# Mutating a nanobody against a Ref family nuclease

The starting design is a 112-residue nanobody set against mostly helical surface on a Ref family recombination enhancement nuclease from Alphaproteobacteria.

Target sequence: MNKPLRRTPMRRKSKKRAAREASPEGREDAEYLAKVHNLPCVICEGFGMTQNSPTEAHHVKSGRFGKDRTPDKMAIPLCHSHHNKLRPYPGDEDKIGYHNAQATWESLYGEDHEYSAATRDRIERMMF

Starting nanobody: EVQLVESGGGLVQAGGSLRLSCVASGIDISSSVMAWYRQPPGNERDWVATINRDRTYYADSVKGRFTVSRDNAKNTLYLQMNSLEPEDTATYYCWDLNSLIWGQGTLVTVSS

Folding the sequences together gives this model.
Amino acid sequence: MNKPLRRTPMRRKSKKRAAREASPEGREDAEYLAKVHNLPCVICEGFGMTQNSPTEAHHVKSGRFGKDRTPDKMAIPLCHSHHNKLRPYPGDEDKIGYHNAQATWESLYGEDHEYSAATRDRIERMMF
Amino acid sequence: EVQLVESGGGLVQAGGSLRLSCVASGIDISSSVMAWYRQPPGNERDWVATINRDRTYYADSVKGRFTVSRDNAKNTLYLQMNSLEPEDTATYYCWDLNSLIWGQGTLVTVSS
């Protein structure tokens, strides 16, 4: 008897979240984020580094986005090691995760929001 | 269409200087993250320099000798190369993070 691998149950969605995800705006945002996950890390690409960890969507935080949620179309592609480095990847010992050391990250690479326009332009070309 | 055209390569003696240009069309480079790469004969492409807004970044091997800049009015990226050494011999490529487009390259040969 062969059963498919059991998936971890997903957390139950709130009614507000489910309604947004069904809307045209929510679908467009989900498509945008899926495309961000398929892009190379902007830091690895821009600074000549080999990307050794998967791309994650980083919602930019610099300036005025304290605890407020950043819009999905402001997200930029960062590899795990440049985003929120919780797991070691060989070759990434010197990479700085944004959420691990924001001030150091900014001193090395500039402010995260500076990469949003390039990301959006790239994705818009993909969608046409 | 997005297009990047490098120029300014040539033969130069060690210790000399050269300025490379990369003219962009189809994009506005003022907000792009742009880079110079080089490919020495028989080797992989190596990162040389990156410019993002007013910030510039350099590979250790060229720091202090090369300067990346841009002229937004001409939509042109520059690489000023000073104190050239034979190991700087390579085809130099302009690259734009925004469009993922490479130029065709310009050959720099540094003779001893």

Numbering runs sequentially along each chain, not by an antibody scheme. All structures and binding outcomes here are computed; none is measured.

The nanobody's framework residues Tyr37, Trp47 and Trp95 gather around target residues Glu45 to Gly48, with Trp95 leading into CDR3. CDR2 spans target Gly46, Phe47 and the stretch from Glu106 to Tyr115, while CDR3 reaches target Ala118 and Arg122. Each round mutates the best design so far, called the reference.

## R53P+R55Y+S99T

What happens when two CDR2 arginines go and CDR3 gains a threonine? Binder Arg53 rests against target Glu114, Arg55 hydrogen-bonds to the Glu106 backbone and touches Gly110, and Ser99 grazes Arg125.

The variant ranks worse, with no reliable placement on the target. Losing positive charge near glutamates may matter, but the three mutations cannot be separated.

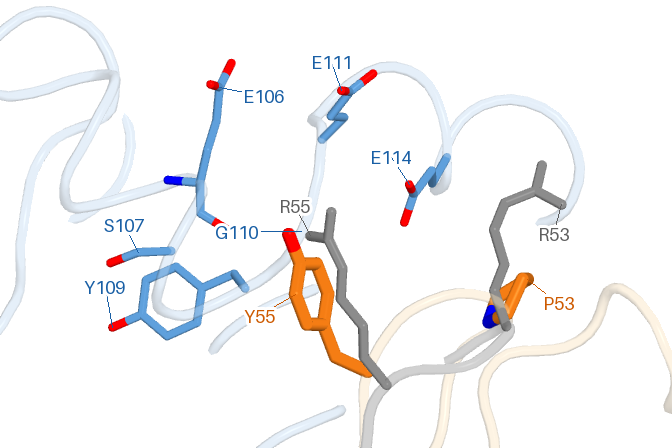
R55Y and R53P laid onto the earlier pose near target Glu106, Gly110 and Glu114, with old side chains gray, new ones orange and target residues blue. Here and below, any dashes link polar atoms that lie close in one sampled model; a bond that most other predictions lack is treated as absent in the text.

## W95K

How does lysine compare with binder Trp95, which lies against target Glu45?

It is predicted to be tolerated, with no real gain, so the reference stands. The pose shifts, Lys95 finds no lasting partner, and binder Leu97 leaves target Val42 and Glu45. The opposite charges yield no steady salt bridge.

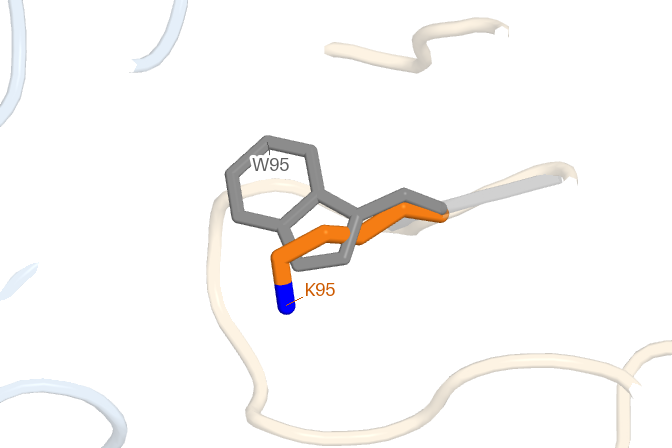
W95K, with the old binder laid onto the new pose and no target residue near enough to draw.

## Y57W

What does a larger ring do at position 57? Binder Tyr57 sits against target Phe47, Leu108 and Tyr109.

The variant is a better predicted binder and becomes the reference. Trp57 keeps both aromatic neighbours and hydrogen-bonds to the Leu108 backbone. An indole probably suits this patch by combining a broad nonpolar face with a hydrogen-bond donor.

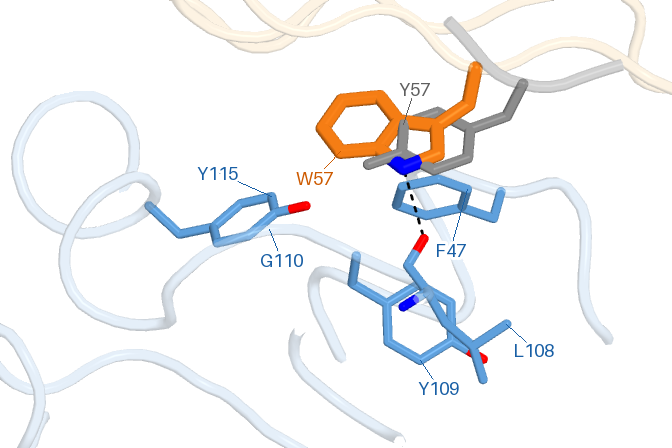
Y57W beside target Phe47, Leu108 and Tyr109.

## I27Y+R55S+W95Y

How do mutations in all three CDRs combine? In the reference, binder Ile27 touches target Arg125, Arg55 meets Gly110 and forms a salt bridge with Glu114, and Trp95 covers Glu45 and Gly46.

Together they are predicted to be severely damaging, and no dependable pose emerges. Both poorer variants so far remove Arg55, but neither tests it alone.

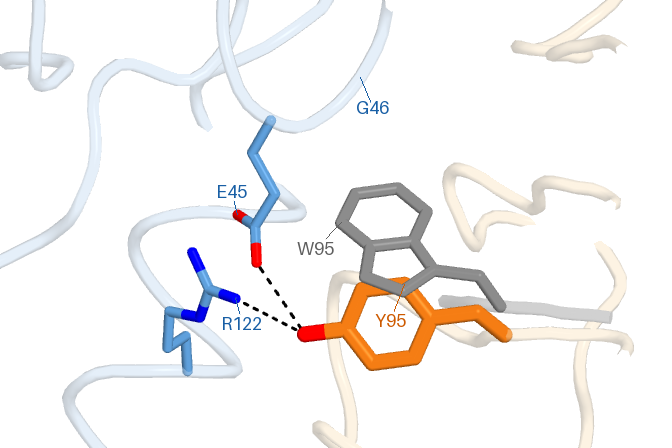
W95Y near target Glu45, Gly46 and Arg122.

## L100N

What if binder Leu100, which only brushes target Arg122, becomes a polar asparagine?

This ranks far better and is carried forward. Asn100 settles against Arg122, binder Asn98 gains a backbone-to-backbone hydrogen bond with that same arginine, and Ser99 meets target Arg125, although Thr50 loses target Phe47. An amide likely suits these charged surroundings better than an underused leucine, letting CDR3 sit closer.

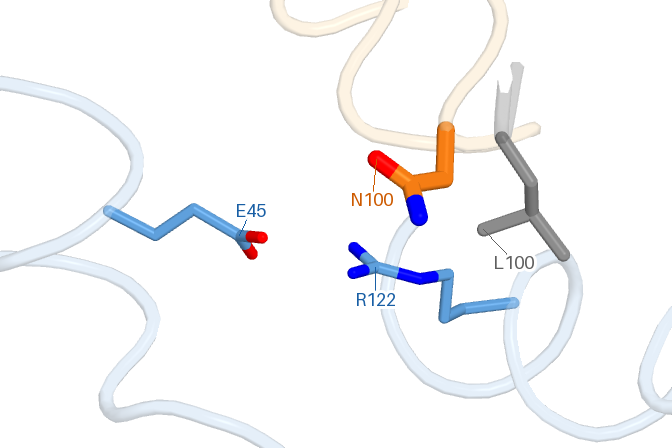
L100N near target Glu45 and Arg122, with the old binder laid onto the new pose.

## N52Y

What does tyrosine do in place of binder Asn52, now in only faint contact with target Glu114 and Tyr115?

The result is a much poorer predicted binder, lacking a credible pose. The ring may be too large for this spot: light contact need not mean spare room.

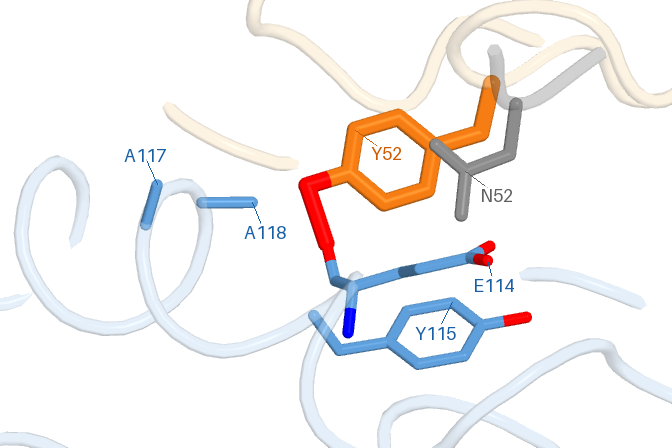
N52Y near target Glu114, Tyr115 and Ala118.

## L97V+N98F+S99R

What comes of rewriting the middle of CDR3? Binder Leu97 touches target Val42 and bonds to Arg122 through its backbone. Asn98 contacts Ala118 and hydrogen-bonds to Asp121 and the Arg122 backbone, while Ser99 leans on Arg125.

The trio is predicted to be advantageous and joins the reference. The pose shifts: Val97 meets target Gly46 and Tyr115, Phe98 lies on Glu114 and Tyr115 and forms a backbone hydrogen bond with Ala118, and Arg99 skims Ala118.

Elsewhere, binder Val33 moves from target Tyr115 to Phe47, Thr50 regains Phe47, and Asn52 bonds to the Leu108 backbone. Arg53 loses target Glu114 and Arg55 loses Gly110. The new fit around Tyr115 may explain the gain, though no single mutation can claim it.

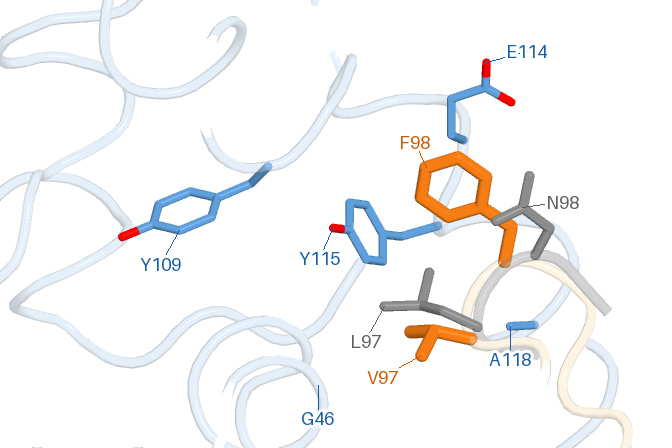
N98F and L97V near target Gly46, Glu114, Tyr115 and Ala118, with the old binder laid onto the new pose.

## F98L

How much does the ring matter where binder Phe98 covers target Glu114 and Tyr115 and bonds to the Ala118 backbone?

Leucine ranks about level, so Phe98 stays. Leu98 keeps both packing partners without the backbone bond. Binder Asn52 gains target Phe47 while Val97 loses Tyr115. Aromaticity seems dispensable here.

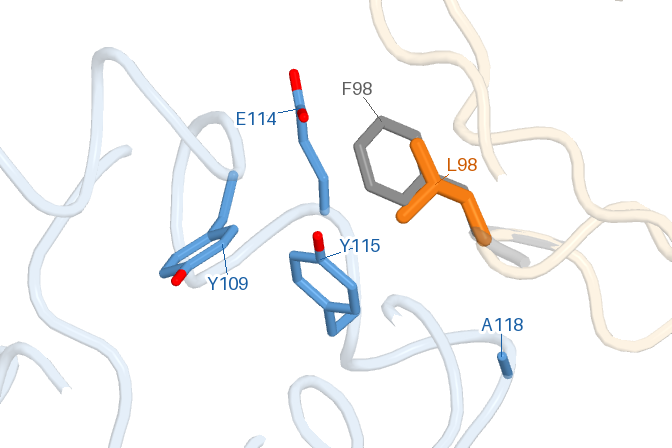
F98L beside target Glu114, Tyr115 and Ala118.

## R99K

What changes if lysine replaces binder Arg99, which hardly reaches target Ala118?

The swap is predicted to be harmless but no improvement, and is not kept. Lys99 is just as peripheral, consistent with a side chain doing little at the interface.

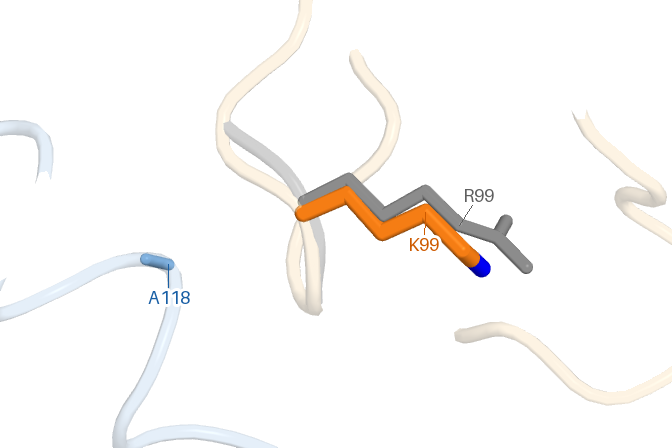
R99K near target Ala118.

## V97I

What does one more carbon do to binder Val97, which contacts target Gly46 and Tyr115?

The ranking barely moves, and valine remains. Ile97 touches the same two residues, so the extra carbon apparently neither crowds the site nor finds anything new.

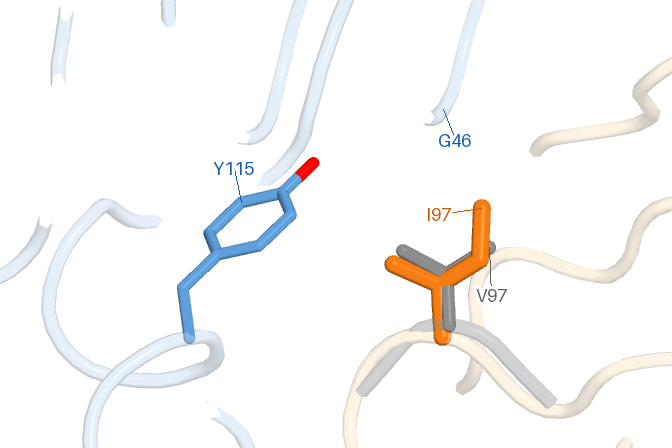
V97I beside target Gly46 and Tyr115.

## T50S+N52H+R99P

How do two CDR2 mutations fare alongside a CDR3 proline? Binder Thr50 hydrogen-bonds to the backbone of target Gly46 and touches Phe47, Asn52 bonds to the Leu108 backbone, and Arg99 skims Ala118.

The combination ranks far worse. Ser50 preserves both contacts, but His52 loses the bond and only grazes target Tyr109, Gly110 and Glu114. Pro99 stays marginal, and binder Trp95 gains target Gly46. The lost bond or a stiffened CDR3 could contribute; this round cannot tell which.

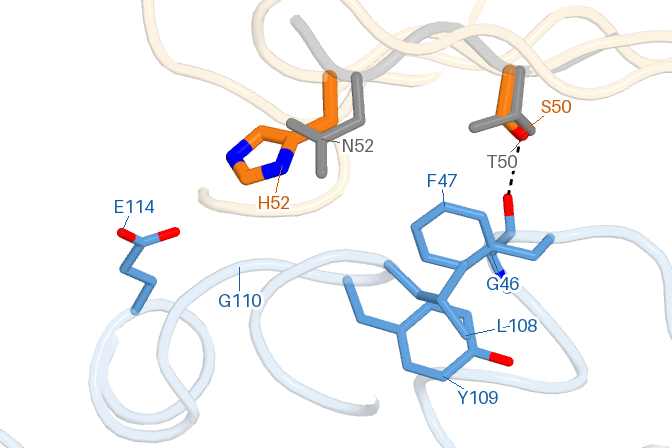
N52H and T50S near target Gly46, Phe47, Leu108 and Tyr109.

## F98Q

How does a polar side chain compare with binder Phe98 against target Glu114 and Tyr115?

Glutamine is predicted to be tolerated, leaving the reference unchanged. Gln98 retains that packing and the Ala118 backbone bond, and adds a hydrogen bond to Glu114. Covering this spot seems to matter more than being hydrophobic.

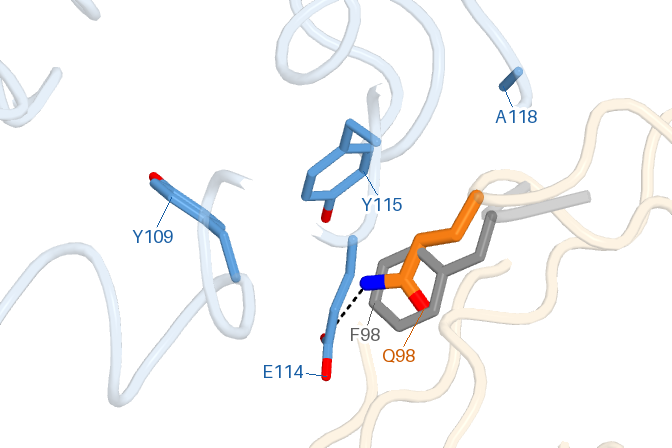
F98Q beside target Glu114, Tyr115 and Ala118.

## N52H

What does histidine do on its own, replacing the binder Asn52 that bonds to target Leu108?

It is predicted to be neutral, and Asn52 stays. His52 keeps the backbone bond and adds contact with target Tyr109, probably because its compact ring can donate a hydrogen bond as the amide does. N52H alone therefore cannot explain the drop with T50S+N52H+R99P.

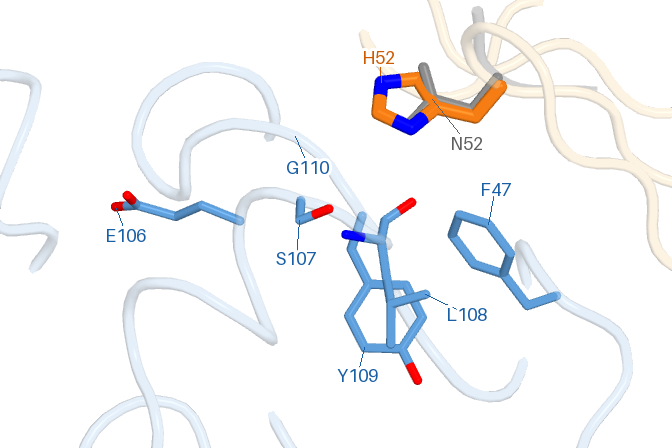
N52H near target Phe47, Leu108 and Tyr109.

## T50L

What happens when leucine replaces binder Thr50, which bonds to the backbone of target Gly46 and touches Phe47?

The mutation is predicted to be very harmful, and the nanobody has no convincing placement. Leucine lacks the hydroxyl that both threonine and serine offer, and its bulk may also crowd the target backbone.

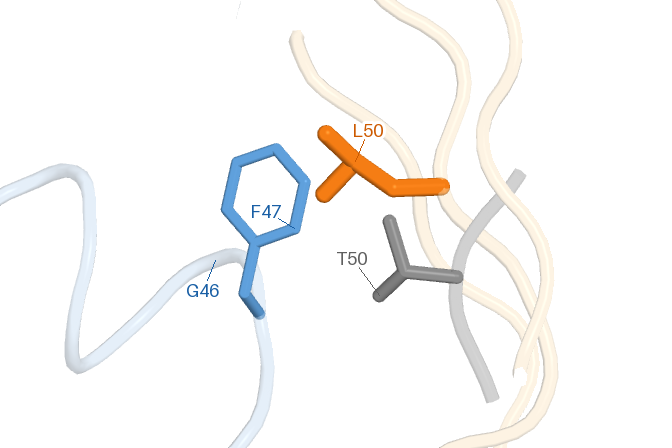
T50L near target Gly46 and Phe47.

## V33N+F98I+R99P

What follows from changing CDR1 and CDR3 together? Binder Val33 touches target Phe47, Phe98 covers Glu114 and Tyr115 and bonds to Ala118, and Arg99 lies at the edge of Ala118.

This variant is a far poorer predicted binder. Asn33 keeps Phe47 and adds hydrogen bonds to target Tyr115 and the Tyr109 backbone. Ile98 keeps its packing but loses the backbone bond, as the tolerated Leu98 does. Binder Val97 leaves target Tyr115, Asn100 leaves Ala118, and Trp95 gains Gly46.

Pro99, still peripheral, now features in two large drops. It may restrict the loop's shape, though it is never tested alone.

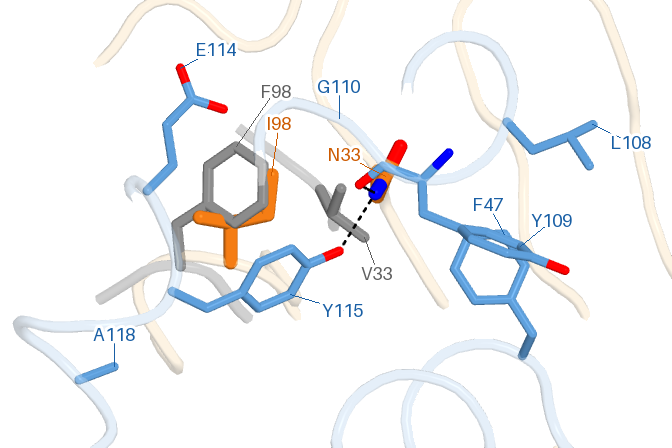
F98I and V33N near target Phe47, Tyr109, Glu114 and Tyr115.

## V97M

What does a longer, flexible side chain do in place of binder Val97, next to target Gly46 and Tyr115?

Methionine ranks about the same and is not adopted. Met97 also reaches target Phe47, while binder Trp47 and Arg53 gain hydrogen bonds to the backbones of target Gly46 and Ser107. The added contacts bring no clear predicted benefit.

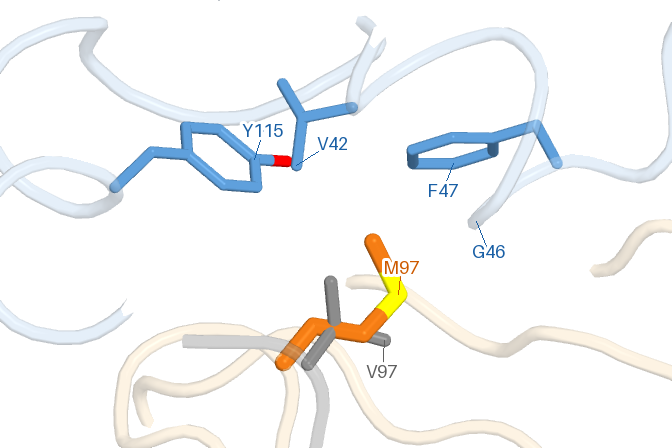
V97M beside target Gly46, Phe47 and Tyr115.

## The overall best design

The best design carries Y57W+L97V+N98F+S99R+L100N. It ranks far better than the start, and its interface is predicted with confidence.

Final nanobody: EVQLVESGGGLVQAGGSLRLSCVASGIDISSSVMAWYRQPPGNERDWVATINRDRTWYADSVKGRFTVSRDNAKNTLYLQMNSLEPEDTATYYCWDVFRNIWGQGTLVTVSS

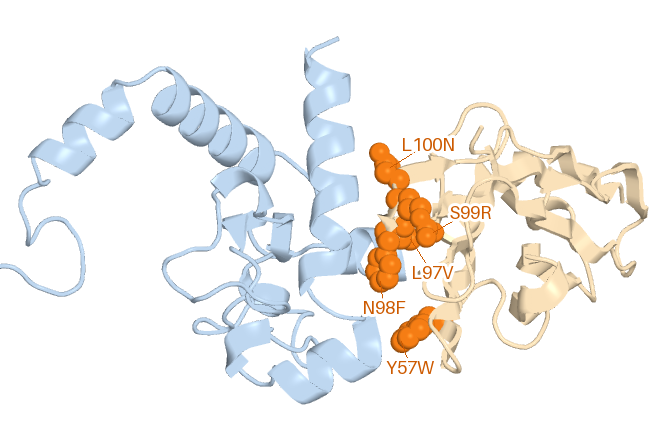
The final complex, with the target pale blue, the binder pale orange and side chains that differ from the start as orange spheres.

## What this target wants

The predictions favor a binder that surrounds target Phe47, here with Val33, Trp47, Thr50 and Trp57, and hydrogen-bonds to exposed backbone. Binder Tyr37 bonds to target Glu45, Thr50 to Gly46, and Asn52 to Leu108. Position 50 appears to need a small hydroxyl side chain, 52 a compact donor such as asparagine or histidine, and 57 does better with tryptophan than tyrosine.

In CDR3, they favor a nonpolar residue at 97 (valine, isoleucine or methionine) against target Gly46 and Tyr115. Position 98 accepts phenylalanine, leucine or glutamine over Glu114 and Tyr115, and 99 takes arginine or lysine. Asparagine at 100 gives the largest predicted gain, and ends up touching target Ala118 and hydrogen-bonding to Asp121.

The clearest mutations to avoid are leucine at 50 and, at least in the earlier pose, tyrosine at 52. Proline at 99 and removal of Arg55 also deserve caution, though that evidence comes only from combined mutations.